The target was Protein S100 from Clupeocephala.

Target sequence: MSDVQQAMALLISAFDRYSSKEGDAHTLNKAELKELLENEFGELLGKANDKAALDRIFKDLDTNKDNSVDFHEFVTLVCCLTQMCHEYFIGKK

Starting minibinder sequence: SALFLYALLFGHIVSRPPDDAEEIRRAGDEIVRDLEEAGDHEGARLQREARDRVLSLLAQGASRRELRRAAVEHFRKAFEHDKANQ

Predicted starting complex, target first:
Amino acid sequence: MSDVQQAMALLISAFDRYSSKEGDAHTLNKAELKELLENEFGELLGKANDKAALDRIFKDLDTNKDNSVDFHEFVTLVCCLTQMCHEYFIGKK
Amino acid sequence: SALFLYALLFGHIVSRPPDDAEEIRRAGDEIVRDLEEAGDHEGARLQREARDRVLSLLAQGASRRELRRAAVEHFRKAFEHDKANQ
Repeated sequence: MSDVQQAMALLISAFDRYSSKEGDAHTLNKAELKELLENEFGELLGKANDKAALDRIFKDLDTNKDNSVDFHEFVTLVCCLTQMCHEYFIGKK
Repeated sequence: SALFLYALLFGHIVSRPPDDAEEIRRAGDEIVRDLEEAGDHEGARLQREARDRVLSLLAQGASRRELRRAAVEHFRKAFEHDKANQ
């Protein structure tokens, strides 16, 4: 399995771990998204404890306005984060 | 405050089609208000600058890549701002 394939599998597995905790097993509610960001991105993002910012992020990702974030919407956020990290690493020596 | 979370949000909005100046202005204004209410006046200033920069680029017909680079630059400033305040 290539590194990219493994990264994809880990991303899918991580999403599933948080989405399966309550309610719909295939989408994230606001609490599950907050937990995911804190646990999986906490070193990069610090503590994801700003409720106002998290509420706006959830609202932005919830494009269908069904109070849930599906895997597609989650991946768009990961894409944005990956790009920002990539640009940051290029800027460092 | 969590300026870099707001910068992530703003970057996500800026990066998606269609390039909607009203949505970008509204998002920037709301983030600035949240930061001011939280007492992060320097964070609010940085967010205003990013909002204005992106809207200016849109008015000039800038490419989506240019808009995305402006959002990434704001994220860097936000990361450094939050790091300095820890």

All structures and binding changes described here were computed, and none was measured.

The first variant, D34Y+R76Y, replaced a helix 2 aspartate that formed a salt bridge with target R56 and a helix 4 arginine that lay against target Y88. It was predicted to bind far less tightly than the starting design, which remained the template. No reliable placement on the target emerged, so contacts could not explain the result, although losing the charge opposite R56 may have contributed.

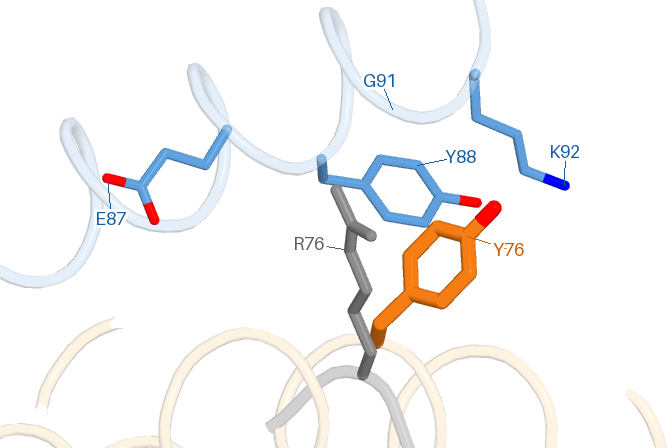
R76Y near target E87, Y88, G91 and K92, with the old side chain gray, the new one orange and target residues blue. Only one of the repeated predictions is pictured each time, with dashes for its possible hydrogen bonds; the text goes by what most predictions agree on, which may be fewer bonds.

V72A+F79R changed two helix 4 residues: V72 touched target M84 and E87, and F79 touched target Y88. Judged against the template, the pair conferred greatly improved predicted binding and was carried forward. A72 kept both neighbors, while R79 left Y88 and hydrogen-bonded to the backbone of target L44. The smaller alanine may have let the helix settle while arginine added a polar anchor, but their contributions were not separated.

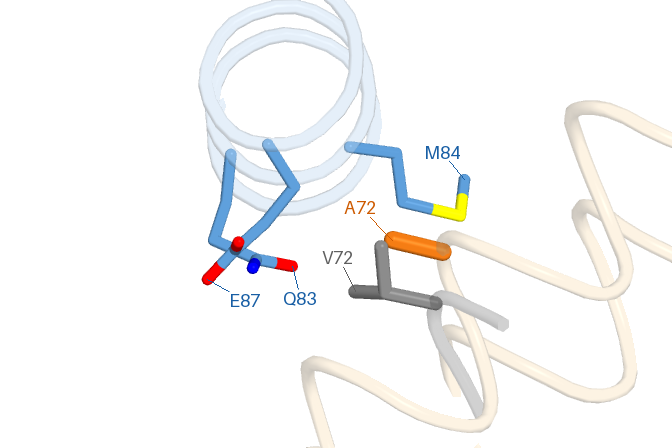
V72A beside target Q83, M84 and E87.

L9Q+A72K altered that alanine and a helix 1 leucine resting on target R56, I57 and D60. Upon these replacements, the modelled complex formed far less readily. Q9 kept the same neighbors and K72 gained a salt bridge to target E87, but binder F75 and R76 lost target L81 and Y88, respectively. A polar amide against I57, crowding at position 72, or both probably outweighed the new charge pair.

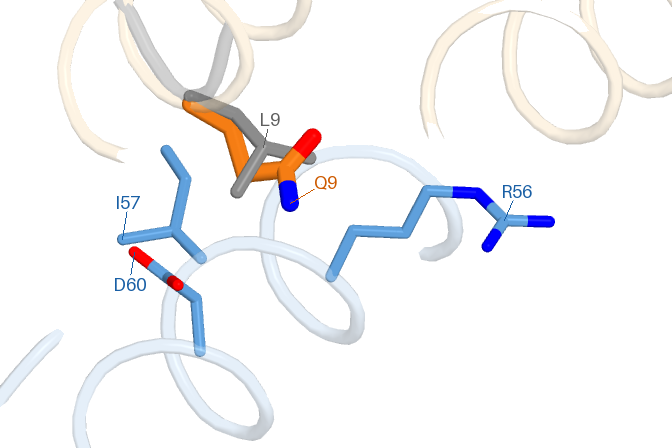
L9Q beside target R56, I57 and D60.

In L58K+A72G, the helix 3 leucine had no lasting target contact, whereas A72 met target M84 and E87. Relative to the template, the pair seemed to disfavor complex formation in the model. K58 stayed clear of the target, and G72 only grazed M84. Glycine probably gave up a useful methyl group and some helix stability, though K58 could also have affected the binder's fold.

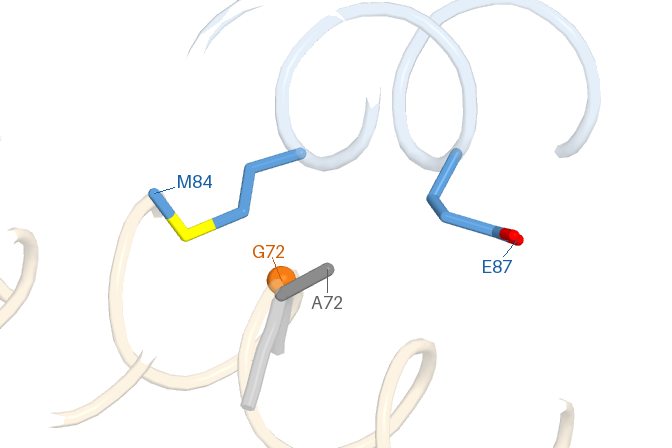
A72G opposite target M84 and E87.

R68W+A72V replaced a helix 4 arginine touching target Q83 and restored valine opposite target M84 and E87. When evaluated, this binder was predicted to bind much more weakly than the template. W68 spread over target C80, Q83 and M84, and V72 additionally reached Y88, but binder F75 lost target L81. The added bulk may have propped helix 4 out of its better position.

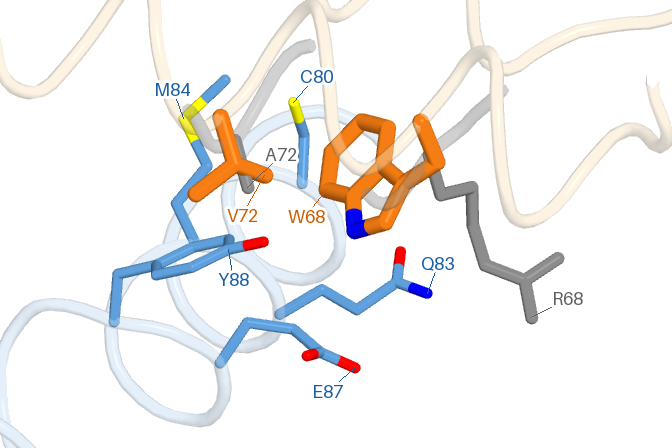
R68W+A72V with target C80, Q83, M84, E87 and Y88.

Y6K+H74F+R79F changed a helix 1 tyrosine lying on target A53, a helix 4 histidine outside the interface, and the arginine bonded to target L44. The variant's predicted grip loosened sharply. K6 traded A53 for a salt bridge with target D50, F74 made no stable contact, and F79 returned to target Y88 without the backbone bond. Losing either the tyrosine ring or the arginine anchor could have been responsible.

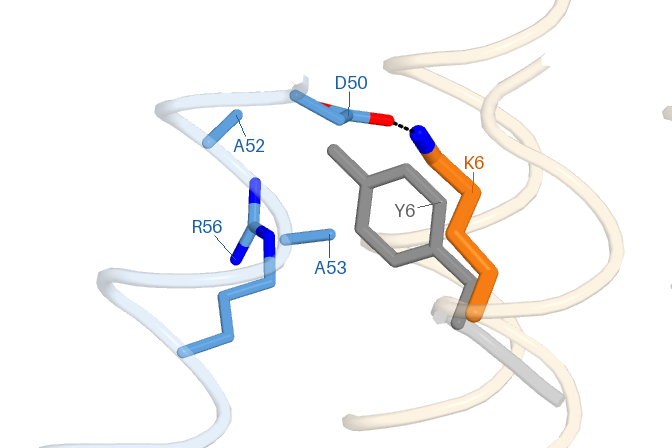
Y6K near target D50, A52, A53 and R56.

Y6R+E73D again replaced the tyrosine on target A53, along with a helix 4 glutamate that had no regular target partner. The variant was expected to bind far less tightly than the template. R6 kept A53 and paired with target D50, while D73 stayed out of contact. Because the second replacement was conservative, suspicion fell mainly on the loss of the aromatic ring, although this was not tested alone.

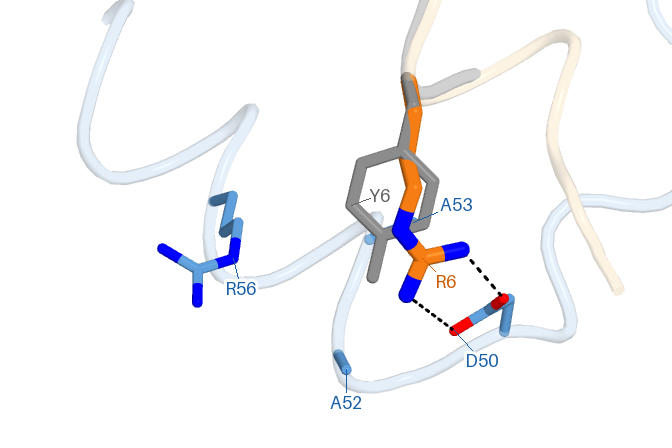
Y6R near target D50, A52, A53 and R56.

E30W+R69H+F75Y altered a helix 2 glutamate paired with target R56, a helix 4 arginine brushing target E87, and a phenylalanine on that helix seated among target L45, L81 and M84. Judged against the template, it conferred greatly diminished computed binding. W30 touched R56 without a salt bridge, H69 remained marginal, and Y75 lost L45. The missing charge pair and a hydroxyl in a nonpolar patch were both plausible costs.

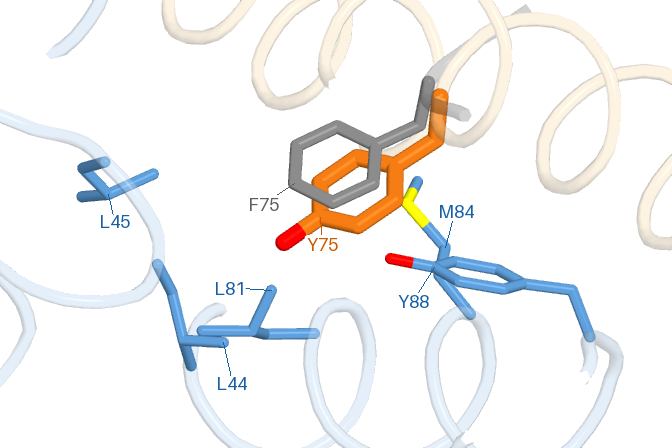
F75Y among target L44, L45, L81, M84 and Y88.

F4A+R68M replaced a helix 1 phenylalanine touching target L45 and G46, and the arginine beside target Q83. Upon these replacements, the complex was predicted to form more readily, and the variant became the template. A4 retained L45 and M68 retained Q83. Elsewhere, binder R65 gained a salt bridge to target E87, and binder R79 settled against target L44. The gain may therefore have come indirectly, through better seating of helix 4.

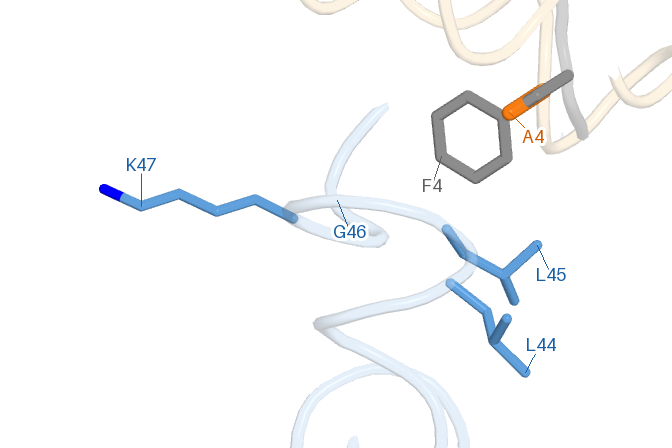
F4A beside target L44, L45, G46 and K47.

Y6D+A72W changed the tyrosine, which in this template both touched target A53 and hydrogen-bonded to its backbone, and the alanine facing target M84 and E87. Relative to the template, the pair seemed to strongly disfavor the modelled complex. D6 lost the hydrogen bond and paired with target R56, while binder E30 lost its own bridge to R56. W72 kept M84 but exchanged E87 for target Y88. The new salt bridge apparently only displaced an existing one, and tryptophan was probably too large for its site.

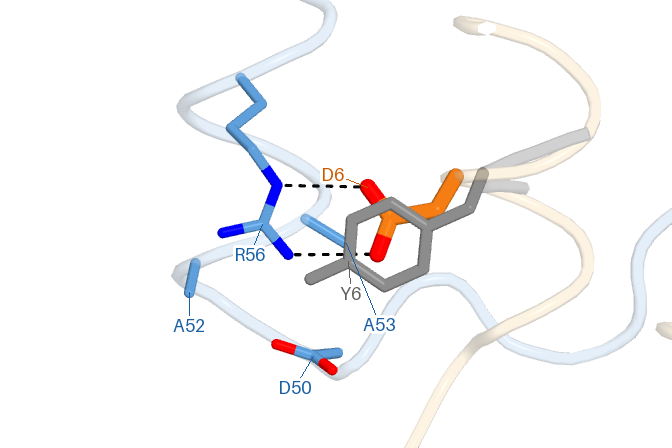
Y6D near target D50, A52, A53 and R56.

A2S+S15M+P17A involved an N-terminal alanine against target D50, a helix 1 serine that scarcely reached target C80, and a loop proline off the interface. On evaluation, this binder was predicted to bind more strongly, and it became the template. S2 made a backbone hydrogen bond to D50, M15 lay across target T76, C79 and C80, and A17 stayed out of contact. Binder L5, H12 and R79 also gained contacts with target L54, L61 and E43, respectively. Methionine plausibly extended the nonpolar interface, though no variant isolated it.

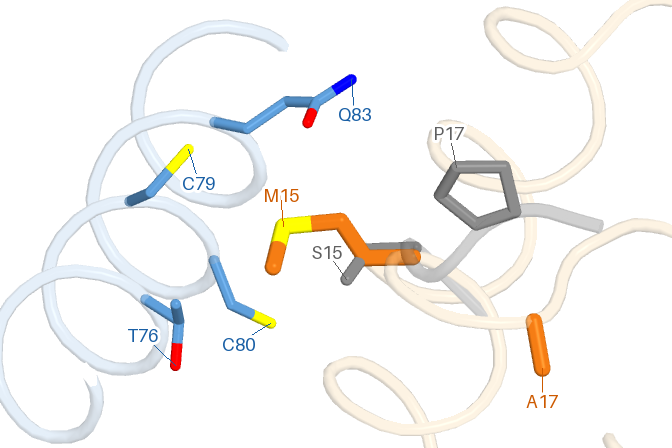
S15M+P17A with target T76, C79, C80 and Q83.

L5K+I13H+E30Y replaced a helix 1 leucine nestled among target A48, A53, L54 and I57, an isoleucine skimming target D60, and the glutamate paired with target R56. The computed grip of this variant loosened. K5 hydrogen-bonded to the backbone of target L45 and G46 but lost A48 and I57. H13 hydrogen-bonded to D60, and Y30 merely leaned on R56. The new hydrogen bonds apparently did not repay the lost nonpolar contact and salt bridge.

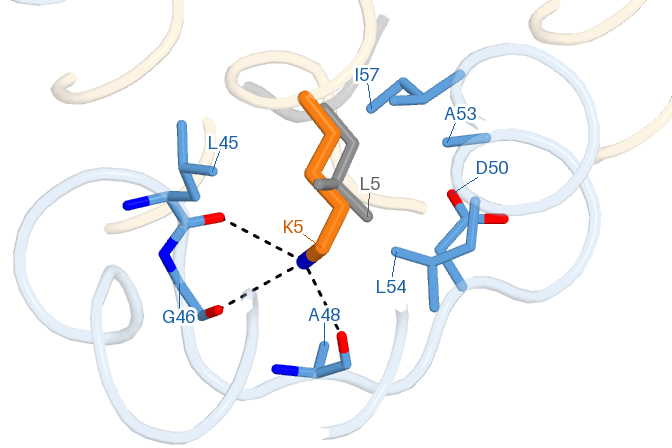
L5K among target L45, G46, A48, A53, L54 and I57.

H12N+E30D+D34S shortened both helix 2 partners of target R56, as well as a helix 1 histidine that hydrogen-bonded to target D60 and T76 and touched L61, L77 and C80. The variant was expected to bind less tightly than the template. N12 retained only D60 and C80, and D30 and S34 hardly reached R56. Insufficient reach was a likely cause, since even the still acidic D30 lost its salt bridge.

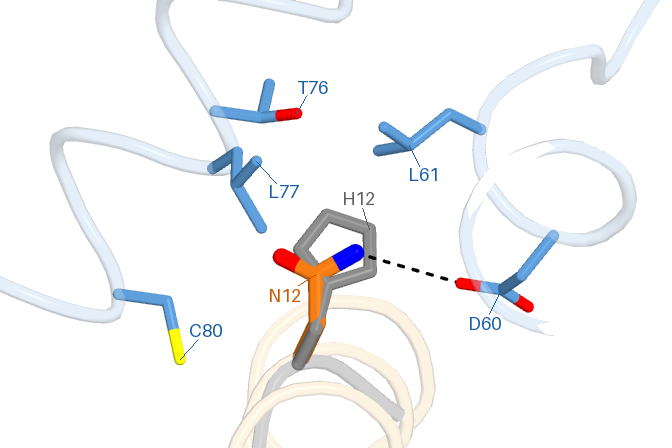
H12N with target D60, L61, T76, L77 and C80.

F10W+E37A changed residues in helices 1 and 2 that had no persistent contact with the target. Judged against the template, it conferred essentially no change in predicted binding and was not retained. Neither new side chain engaged the target, which probably explained the tolerance, although binder A72 lost contact with target E87.

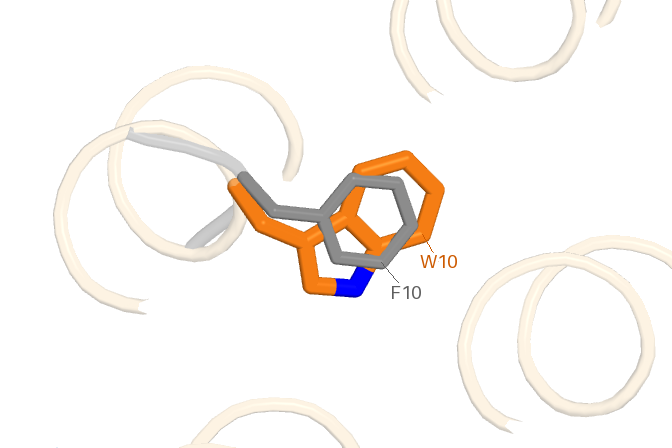
F10W, with no target residue close enough to be drawn.

L9D+F75H replaced the leucine on target R56, I57 and D60 and the phenylalanine on target L45, L81 and M84. Upon these replacements, the modelled complex formed less readily. D9 paired with R56 but sat near the like-charged D60, and binder D34 lost its bridge to R56. H75 gave up L45 and L81 and hydrogen-bonded to the backbone of target L44, which binder R79 no longer did. Nonpolar contact thus seemed to have been traded for polar interactions that the binder already had.

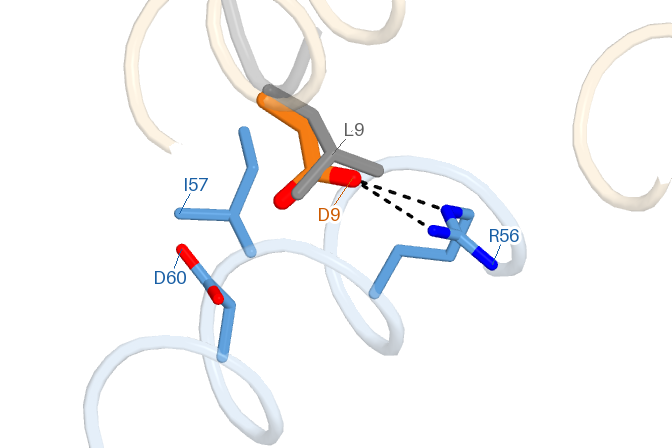
L9D beside target R56, I57 and D60.

Y6E+L8W+H12Q altered helix 1 at the tyrosine on target A53, the leucine on target L45, L77 and L81, and the histidine bonded to target D60 and T76. Relative to the template, the set was predicted to strongly disfavor complex formation. W8 reached further, to target L37, F41 and M84, but Q12 lost the bond to D60. E6 paired with target R56 while lying close to the acidic target D50, and binder E30 lost its salt bridge. Any benefit from tryptophan may have been masked by these losses, or its bulk may have added to them.

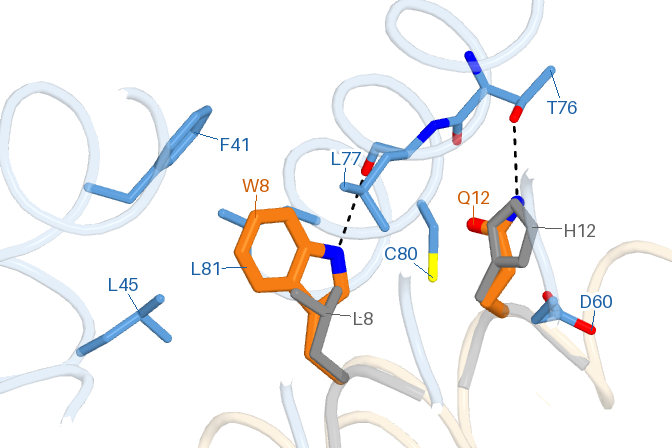
L8W+H12Q with target F41, L45, D60, T76, L77, C80 and L81.

Y6L+D34F replaced the tyrosine on target A53 and the aspartate paired with target R56. When evaluated, this binder was predicted to bind much more weakly than the template. L6 still touched A53, F34 left R56 for target D50 and A52, and binder L5 lost target L54. The broken salt bridge was a likely cost, and leucine may also have been a poor substitute for the ring.

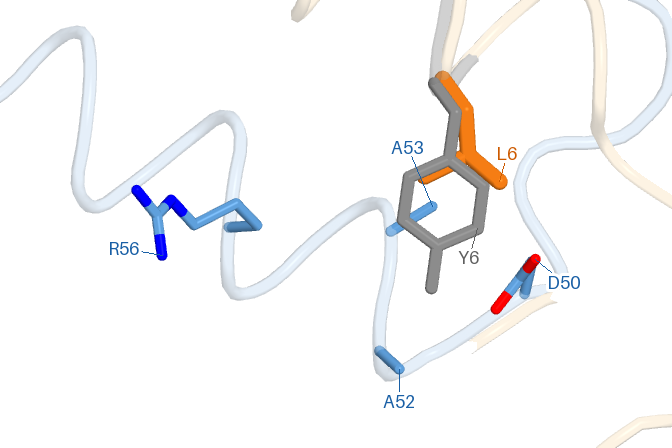
Y6L near target D50, A52, A53 and R56.

L8V+R76M changed the leucine on target L45, L77 and L81 and the arginine on target Y88. The predicted grip neither tightened nor loosened appreciably, and the template was kept. V8 touched only L81, while M76 preserved the Y88 contact, suggesting that an aliphatic chain sufficed there. The contacts did not explain why the reduced reach at position 8 carried no net cost.

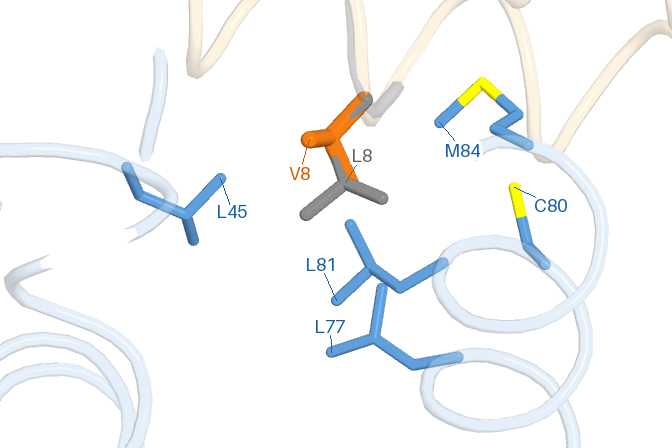
L8V among target L45, L77, C80, L81 and M84.

The best design overall carried A2S+F4A+S15M+P17A+R68M+V72A+F79R. It had a confidently modelled interface and was predicted to bind far better than the starting design.

Final sequence: SSLALYALLFGHIVMRAPDDAEEIRRAGDEIVRDLEEAGDHEGARLQREARDRVLSLLAQGASRRELMRAAAEHFRKAREHDKANQ

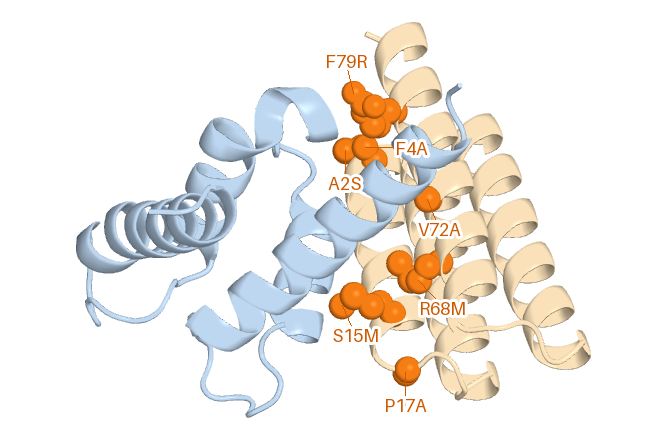
The final complex, with the target pale blue, the binder pale orange and side chains differing from the start as orange spheres.

Taken together, the predictions favored a binder that covered the target's nonpolar surface with helices 1 and 4, although every variant combined replacements and single-position preferences remained inferences. On helix 1, they favored leucines at 5 and 9 around target I57, tyrosine at 6 over target A53, an aliphatic residue at 8, histidine at 12 linking target D60 and T76, and methionine at 15 over target C79 and C80. Serine at 2 and alanine at 4 accompanied gains. On helix 4, they favored methionine at 68, alanine at 72 against target M84, phenylalanine at 75, and arginine at 79 reaching the backbone of target E43 and L44. Salt bridges completed the interface, joining binder E30 and D34 to target R56, binder R16 to target D60, and binder R65 and R69 to target E87.

The predictions disfavored variants that replaced binder Y6 or H12, put polar side chains at 5, 9 or 75, broke the helix 2 salt bridges to target R56, or made position 72 larger or smaller than alanine. New salt bridges and bulky aromatic rings brought no predicted gain where they came at the expense of these contacts.